The target is a putative bacterial pre-16S rRNA nuclease.

Target sequence: MRLLGLDYGTRRIGVAVSDELAITAQSLCVIVRKTTAADLDKIAGIARERGVSAIVIGYPRRLDGTEGVECERVMRFAGCLESRCGLPVIVWDERFTTRDAEALLLEADMSRKKRKKVIDRVAAALILQGYMDSIKDTPTASRTGDEDS

Starting nanobody, numbered sequentially along the chain: QVQLQESGGGLVQAGGSLRLSCAASGRTSSIFAMGWFRQAPGKEREFVATVVVSSDYPVYADFVKGRFTLSRDNAKNMVYLQMNSLKPEDTAVYYCGAAGPGMRLRTAEGYDYWGQGTQVTVSS

Structure prediction before any mutation:
Amino acid sequence: MRLLGLDYGTRRIGVAVSDELAITAQSLCVIVRKTTAADLDKIAGIARERGVSAIVIGYPRRLDGTEGVECERVMRFAGCLESRCGLPVIVWDERFTTRDAEALLLEADMSRKKRKKVIDRVAAALILQGYMDSIKDTPTASRTGDEDS
Amino acid sequence: QVQLQESGGGLVQAGGSLRLSCAASGRTSSIFAMGWFRQAPGKEREFVATVVVSSDYPVYADFVKGRFTLSRDNAKNMVYLQMNSLKPEDTAVYYCGAAGPGMRLRTAEGYDYWGQGTQVTVSS
């Protein structure tokens, strides 16, 4: 029921967590990236400590061809995360996140340094919230051929 | 609405090859990921391979071990599964699945669209 949200960046991973009913996402922390193994260990520890049942990782917004390498890195990390944590991993298209964190913070008149730090935390929560909102709108009978639905 | 149509199944001897095709039609711009799943009699639907449609990086189930290769033709909204070195345990109905705006990794859960399936039978 409780979910973890990740914003996988080049230097930082934003982390968010939901309530136990998966209604509201809240920012939790930011991981400064080191090695893949160290990053995975930190996320696995958070997931275990919080009793997380699944992980949502954002798939970056694409510009023409120039961001394909970053998308590949996200997919590779998602596979490692599934193996390391033993939890379901959802890859969520960030184009369907309903808010733009940077635009909101510019209206708040924050300095660039403060905005950058807050964006890392807010982005993960927006990714997680976008996913949680989407599954409430999807009828369960139309998802799969699962017999117990 | 997205419609998926599989083809390429059939009967083949162990060690043989088959190439499965999946054509997507309808509102294909809503598709985030496409992939292949299989279901043997008395078993649950099992992940085989999937790719985000904008990515060249496919993800495979461990049992594939380099025997299957997933490829795409974006211009025609086609996904292919080249299956080599087939074994009797690969016998199953193979389904093409599509998901959006996200997907669950390595599982059939959360895929919104399915084809009718194509039978692959590998004789010993």
């Amino acid at each position: 029921m409780r979910l973890l949200g990740l914003d996988y960046g080049t230097r930082r991973i934003g982390v968010a967590v939901s309530d136990e009913l998966a209604i509201t996402a809240q920012s939790l922390c930011v991981i400064v990236r080191k090695t893949t193994a160290a990053d995975l260990d930190k996320i696995a520890g958070i997931a275990r400590e919080r009793g997380v049942s699944a992980i949502v990782i954002g798939y970056p917004r694409r510009l023409d061809g120039t961001e394909g390498v970053e998308c590949e890195r996200v997919m590779r990390f998602a596979g490692c995360l599934e193996s390391r944590c033993g939890l379901p991993v959802i890859v969520w298209d960030e184009r369907f996140t309903t808010r733009d964190a940077e635009a909101l913070l510019l209206e708040a008149d924050m300095s660039r340094k403060k905005r950058k730090k807050v964006i890392d935390r807010v982005a993960a929560a927006l990714i997680l919230q976008g996913y949680m909102d989407s599954i409430k709108d999807t009828p369960t009978a139309s998802r799969t051929g699962d017999e117990d639905s | 609405q997205v419609q998926l149509q599989e083809s390429g199944g059939g009967l083949v001897q162990a060690g043989g090859s088959l190439r499965l095709s999946c054509a997507a039609s309808g509102r294909t711009s809503s598709i985030f990921a496409m992939g292949w799943f299989r279901q043997a009699p008395g078993k649950e639907r099992e992940f085989v391979a999937t790719v985000v449609v904008s990515s060249d990086y496919p993800v495979y189930a461990d049992f594939v071990k380099g025997r299957f290769t997933l490829s795409r033709d974006n211009a025609k909204n086609m996904v292919y599964l080249q299956m080599n070195s087939l074994k009797p345990e690969d016998t199953a109905v193979y389904y093409c699945g599509a998901a959006g705006p996200g997907m669950r990794l390595r599982t059939a859960e959360g895929y919104d669209y399915w084809g009718q399936g194509t039978q692959v039978t590998v004789s010993s």

All structures and binding effects here are predictions from computed models, not measurements.

Q: In the binder's CDR3, R106 lies against the target's E82 and forms a salt bridge with it. Does R106I give better predicted affinity than the starting design, our first incumbent?

A: No, far poorer, and the design has no reliable modelled pose. Isoleucine cannot pair with a carboxylate, so losing the salt bridge is the likely cause. The incumbent stays.

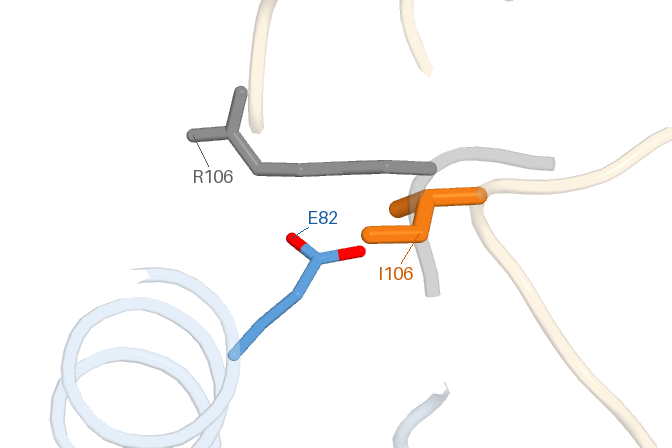
R106I overlaid on the incumbent's pose near target E82, with the old side chain gray, the new one orange and the target blue. Here and below, any dashes link polar atoms that lie close in one sampled model; the text goes by what most predictions agree on, which may be fewer bonds.

Q: In CDR3, G102 grazes target V91 and W92, while R104 rests on target I90. Does G102A+R104S weaken predicted binding?

A: No, it is about unchanged, and neither edit is kept. A102 nestles against target W92 and Y131, but S104 only brushes V89 and I90. A gain at one position may cancel a loss at the other.

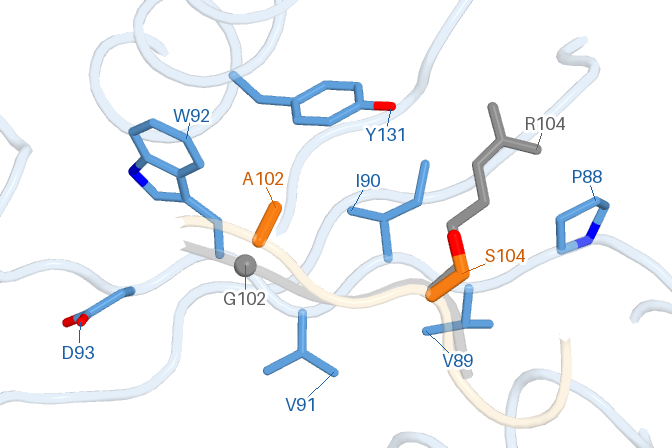
G102A+R104S beside target V89, I90, V91, W92 and Y131.

Q: S55 in CDR2 skims target Y59, and D112 in CDR3 skims target T138. What is the net predicted effect of S55Y+D112H?

A: A large loss, with no dependable pose, so the pair is dropped. Tyrosine may be too bulky for this CDR2 turn, or removing the acid may unsettle CDR3; the two cannot be told apart.

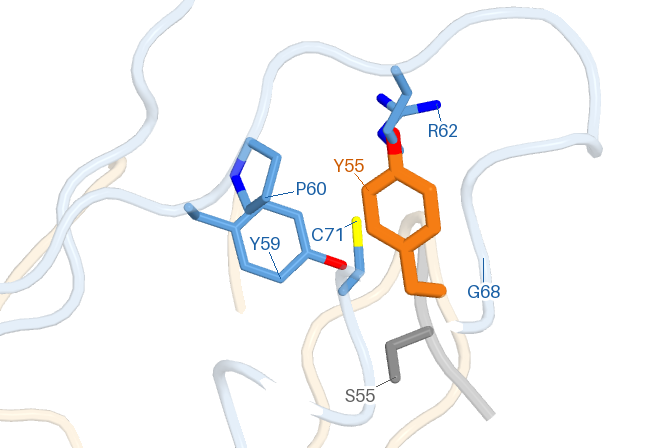
S55Y overlaid on the incumbent's pose near target Y59, P60 and R62.

Q: P101 in CDR3 sits against target W92 and F96 and makes a backbone hydrogen bond with target D93, while A108 has no lasting contact. Does P101L+A108Y gain or lose predicted affinity?

A: It loses heavily, finds no convincing pose and is discarded. Proline suits aromatic faces and stiffens the backbone, so leucine may disturb both packing and hydrogen bond. The bulky Y108 could also be responsible.

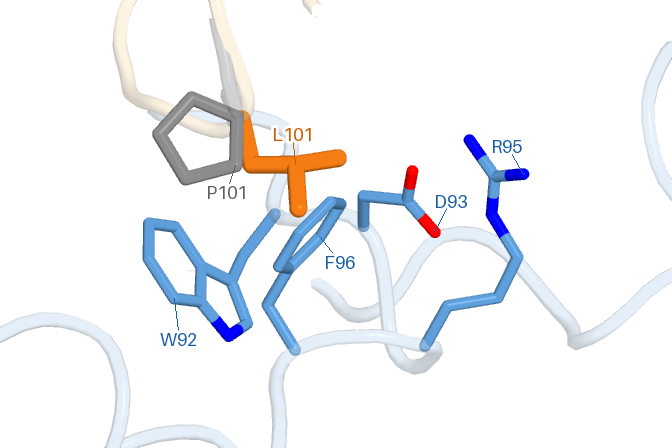
P101L overlaid on the incumbent's pose near target W92, D93 and F96.

Q: S54 in CDR2 lightly touches target Y59 and R62. Does S54N give better predicted affinity than the incumbent?

A: No, poorer, so serine stays. N54 gives up those light contacts and only grazes target E67. A smaller side chain may fit this edge better, though such faint contacts explain little.

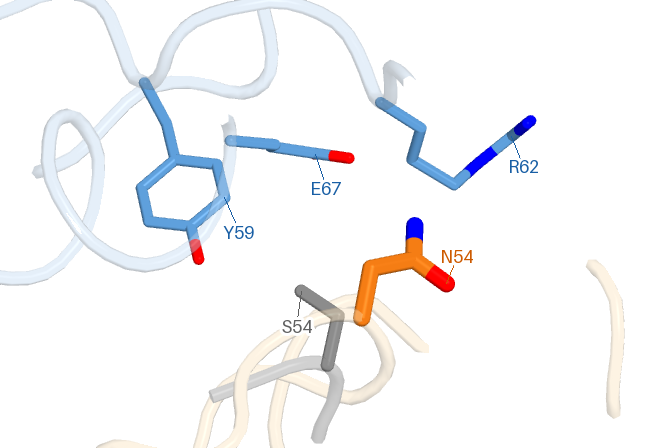
S54N with target Y59, R62 and E67.

Q: G110 in CDR3 makes no consistent contact with the target. Does G110S make this a weaker binder in the model?

A: Yes, much weaker, with no trustworthy pose, and the edit is rejected. Contacts do not explain this. Glycine allows backbone angles that other residues resist, and the loop may need them to hold its shape.

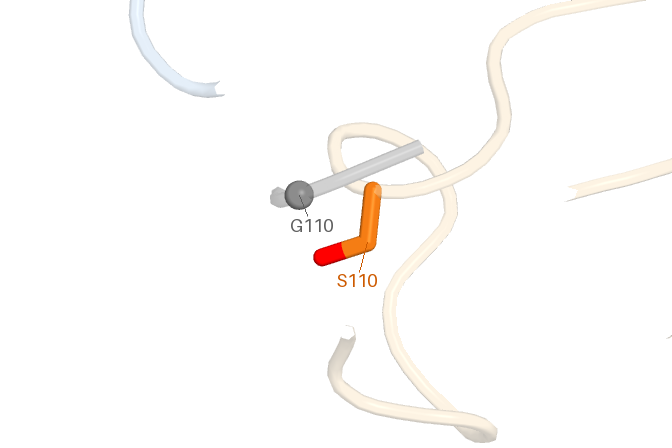
G110S, with no target residue close enough to draw.

Q: G102 lies just within reach of target V91 and W92, and Y111, also in CDR3, has no stable target contact. What is the net effect of G102R+Y111D on predicted binding?

A: A large loss, and the model settles on no clear pose. Arginine may be awkward beside these hydrophobic residues, or aspartate may remove aromatic support within the nanobody. Neither edit goes forward.

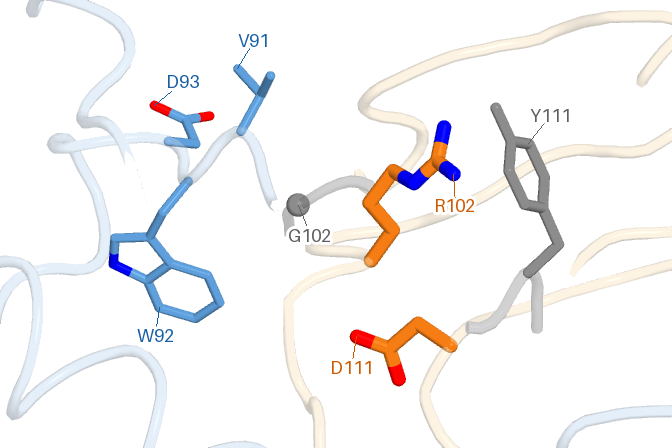
G102R+Y111D overlaid on the incumbent's pose near target V91, W92 and D93.

Q: F32 in CDR1 fits against target Y59, V91 and D93, and R104 leans on target I90. Is F32W+R104N predicted to gain or lose affinity?

A: It loses a great deal, lacks a reliable pose and is set aside. Tryptophan may overfill the space phenylalanine occupies, while the polar asparagine may cover I90 poorly. Either could account for the result.

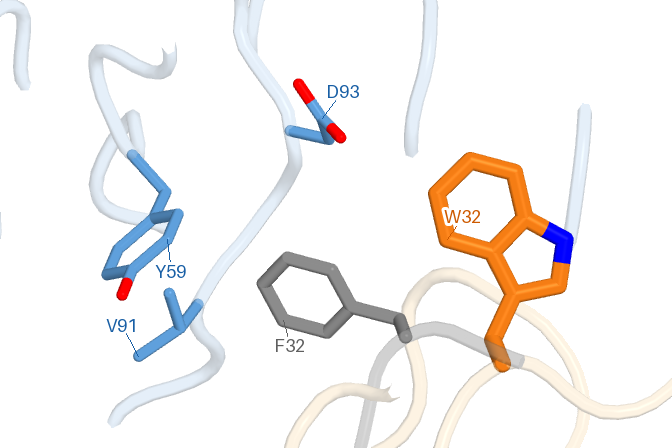
F32W with target Y59, V91 and D93.

Q: The binder's Y57, in CDR2, lies across target E72 and M75, and G102 brushes target V91 and W92. Does Y57G+G102H improve predicted affinity?

A: No, it is far poorer, with no credible pose, and the incumbent stands. Glycine removes the ring covering this part of the target helix, which seems costly, although histidine may also fit badly at 102.

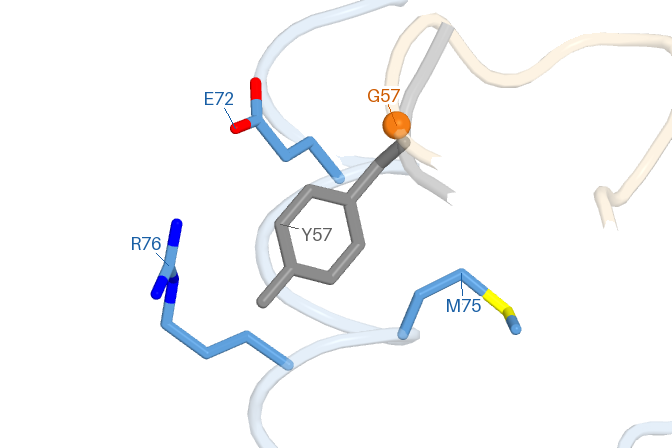
Y57G overlaid on the incumbent's pose near target E72, M75 and R76.

Q: S55 has only a glancing contact with target Y59, while R104 presses on target I90. Does S55G+R104T weaken predicted binding?

A: No, it strengthens it, and this design becomes the incumbent. G55 still skims Y59 and T104 still rests on I90, so the contacts reveal little. Threonine favors an extended backbone, which could help beside the target's strand, and glycine may ease the CDR2 turn. Neither edit can be credited alone.

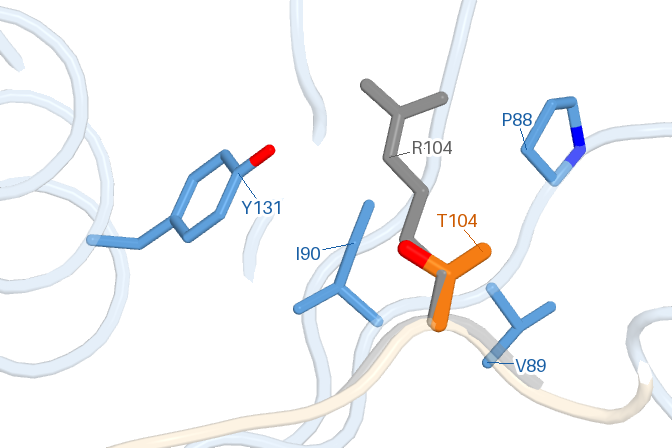
R104T with target P88, V89, I90 and Y131.

Q: L105 in CDR3 tucks against target A78, E82 and V89 and hydrogen-bonds to V89 through its backbone. What is the net predicted effect of L105I?

A: A large loss, so leucine stays. I105 keeps the hydrogen bond and the contacts with A78 and E82, but packs against target V91 instead of V89. Isoleucine branches closer to the backbone and probably fits less well between the target's helix and strand. Shape seems to matter here as well as hydrophobicity.

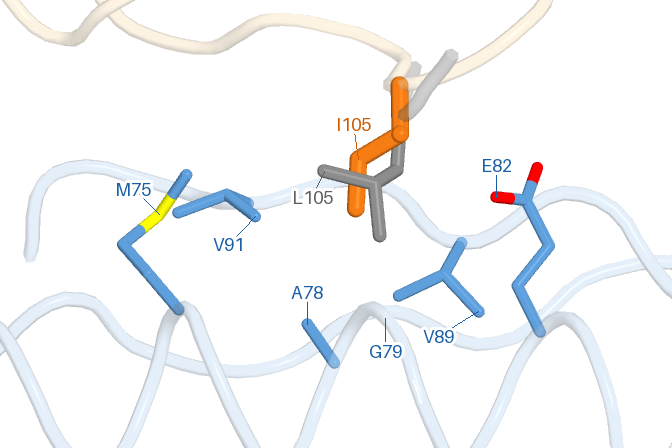
L105I with target A78, E82, V89 and V91.

Q: G102 still makes only faint contact with target V91 and W92. Does G102A alone gain or lose predicted affinity against the incumbent?

A: It gains, and is carried forward. A102 settles against target W92 and Y131, while the pose shifts and the binder's M103 loses contact with target M75. The methyl group probably fills a small gap by the aromatic rings. This also suggests that R104S masked a benefit earlier, though the background was different.

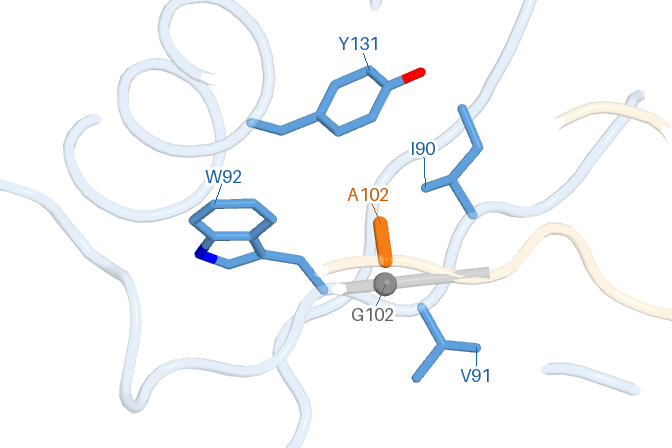
G102A with target I90, V91, W92 and Y131.

Q: Neither T107 nor Y113 in CDR3 touches the target consistently. Does T107R+Y113R give better predicted affinity than the incumbent?

A: Yes, better, and both edits join the incumbent. The pose shifts and R107 lies against target P88, while R113 still has no lasting contact. Arginine's reach probably extends the interface, and its charge may suit nearby target E82, but an indirect contribution from R113 remains possible.

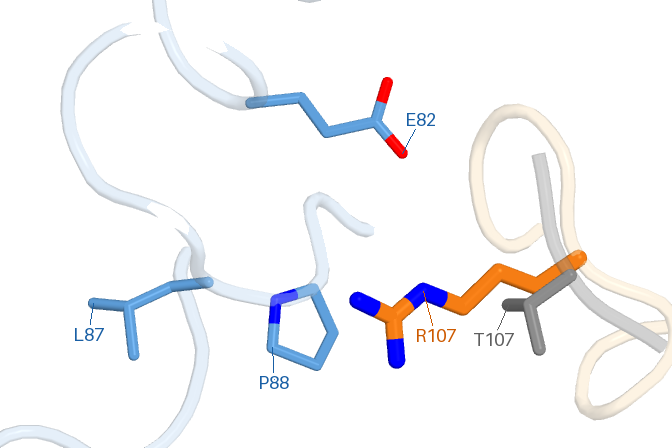
T107R with target E82, L87 and P88.

Q: Y57 covers target E72 and M75, and A102 meets target W92 and Y131. Does Y57N+A102K make the predicted binding weaker?

A: Yes, much weaker, so neither edit is kept. N57 holds on to E72 but loses M75, while K102 reaches target I90 as well as W92 and Y131. The binder's S54 and G55 gain hydrogen bonds to target E67, and L105 loses contact with target E82. The new bonds apparently cannot offset uncovering M75, placing a charge among hydrophobic residues, or both.

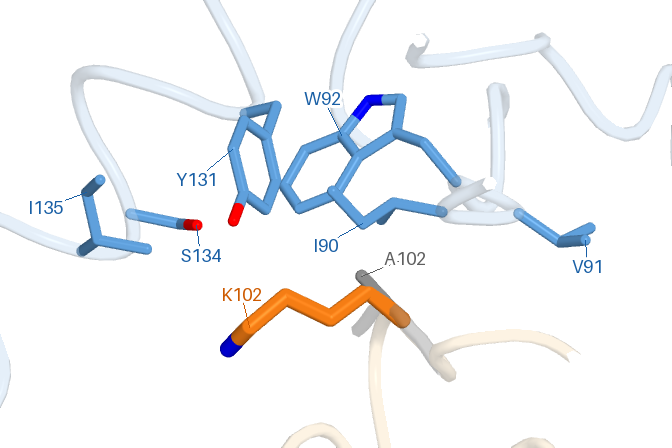
A102K with target I90, W92 and Y131.

Q: R106 still rests on target E82 and pairs with its charge. What is the net effect of R106Q on modelled binding?

A: A net loss, and arginine is retained. Q106 touches E82 and hydrogen-bonds to it, while the binder's R107 takes over the salt bridge. The binder's V59 gains contact with target M75, but L105 loses E82. A neutral donor seems only a partial substitute, which fits the larger predicted loss with isoleucine, a residue offering neither charge nor a side-chain hydrogen bond.

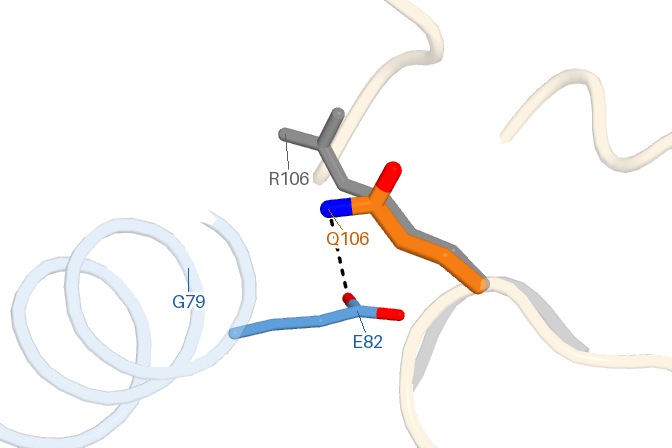
R106Q with target G79 and E82.

Q: F32 sits against target Y59, V91 and D93, and R107 against target P88. Does F32M+R107Q gain or lose affinity in the prediction?

A: It loses heavily, and the incumbent remains. M32 keeps the same partners, but Q107 leaves P88 and merely grazes target E82. As the pose shifts, M103 regains target M75, while L105 loses both its E82 contact and its backbone bond to target V89. Losing the rigid ring, the arginine, or both may loosen CDR3 from the strand.

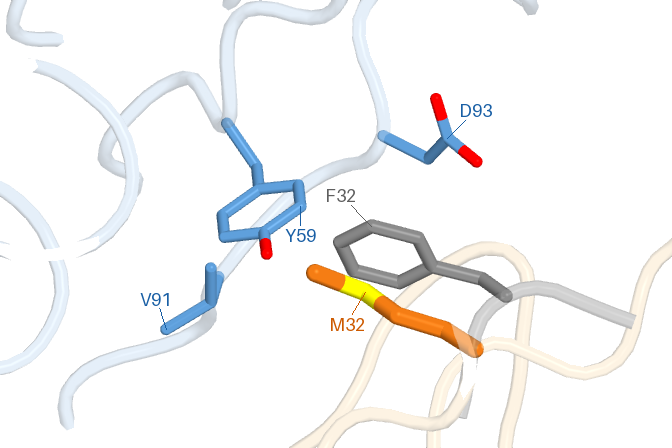
F32M with target Y59, V91 and D93.

The best design overall carries S55G+G102A+R104T+T107R+Y113R. It is predicted to bind far better than the starting nanobody, with a confidently modelled interface.

Final sequence: QVQLQESGGGLVQAGGSLRLSCAASGRTSSIFAMGWFRQAPGKEREFVATVVVSGDYPVYADFVKGRFTLSRDNAKNMVYLQMNSLKPEDTAVYYCGAAGPAMTLRRAEGYDRWGQGTQVTVSS

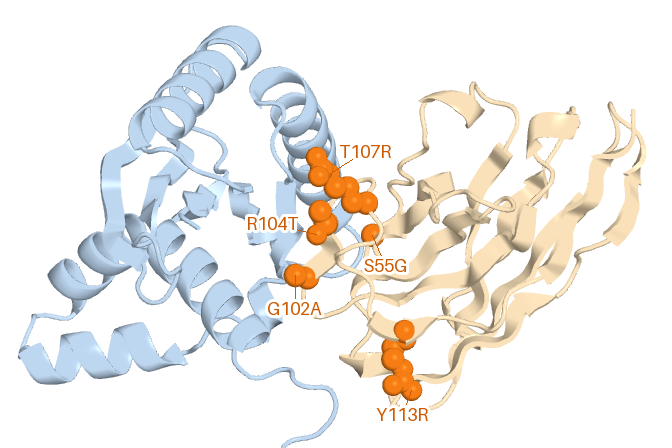
The final complex, with the target pale blue, the binder pale orange and side chains that differ from the start as orange spheres.

The predictions favor a CDR3 that runs along the target's strand, with backbone hydrogen bonds from binder P101, M103 and L105 to target D93, V91 and V89. Along it they favor proline at 101 against target W92 and F96, a small alanine at 102 against W92 and Y131, and leucine at 105 between A78, E82 and V89. Arginine at 106 supplies the charge partner for target E82, and arginine at 107 reaches P88. From the other loops, F32 covers target Y59, V91 and D93, V52 meets Y59 and M75, and Y57 lies over E72 and M75. G55, T104 and R113 accompany predicted gains, though none is tested alone.

The clearest things to avoid, by these predictions, are isoleucine at binder position 105, loss of the charge at 106, asparagine at 54 and serine in place of G110. Large side chains at 102 and replacements for F32, Y57 or P101 also fare badly, but always alongside a second edit, so those warnings are less certain.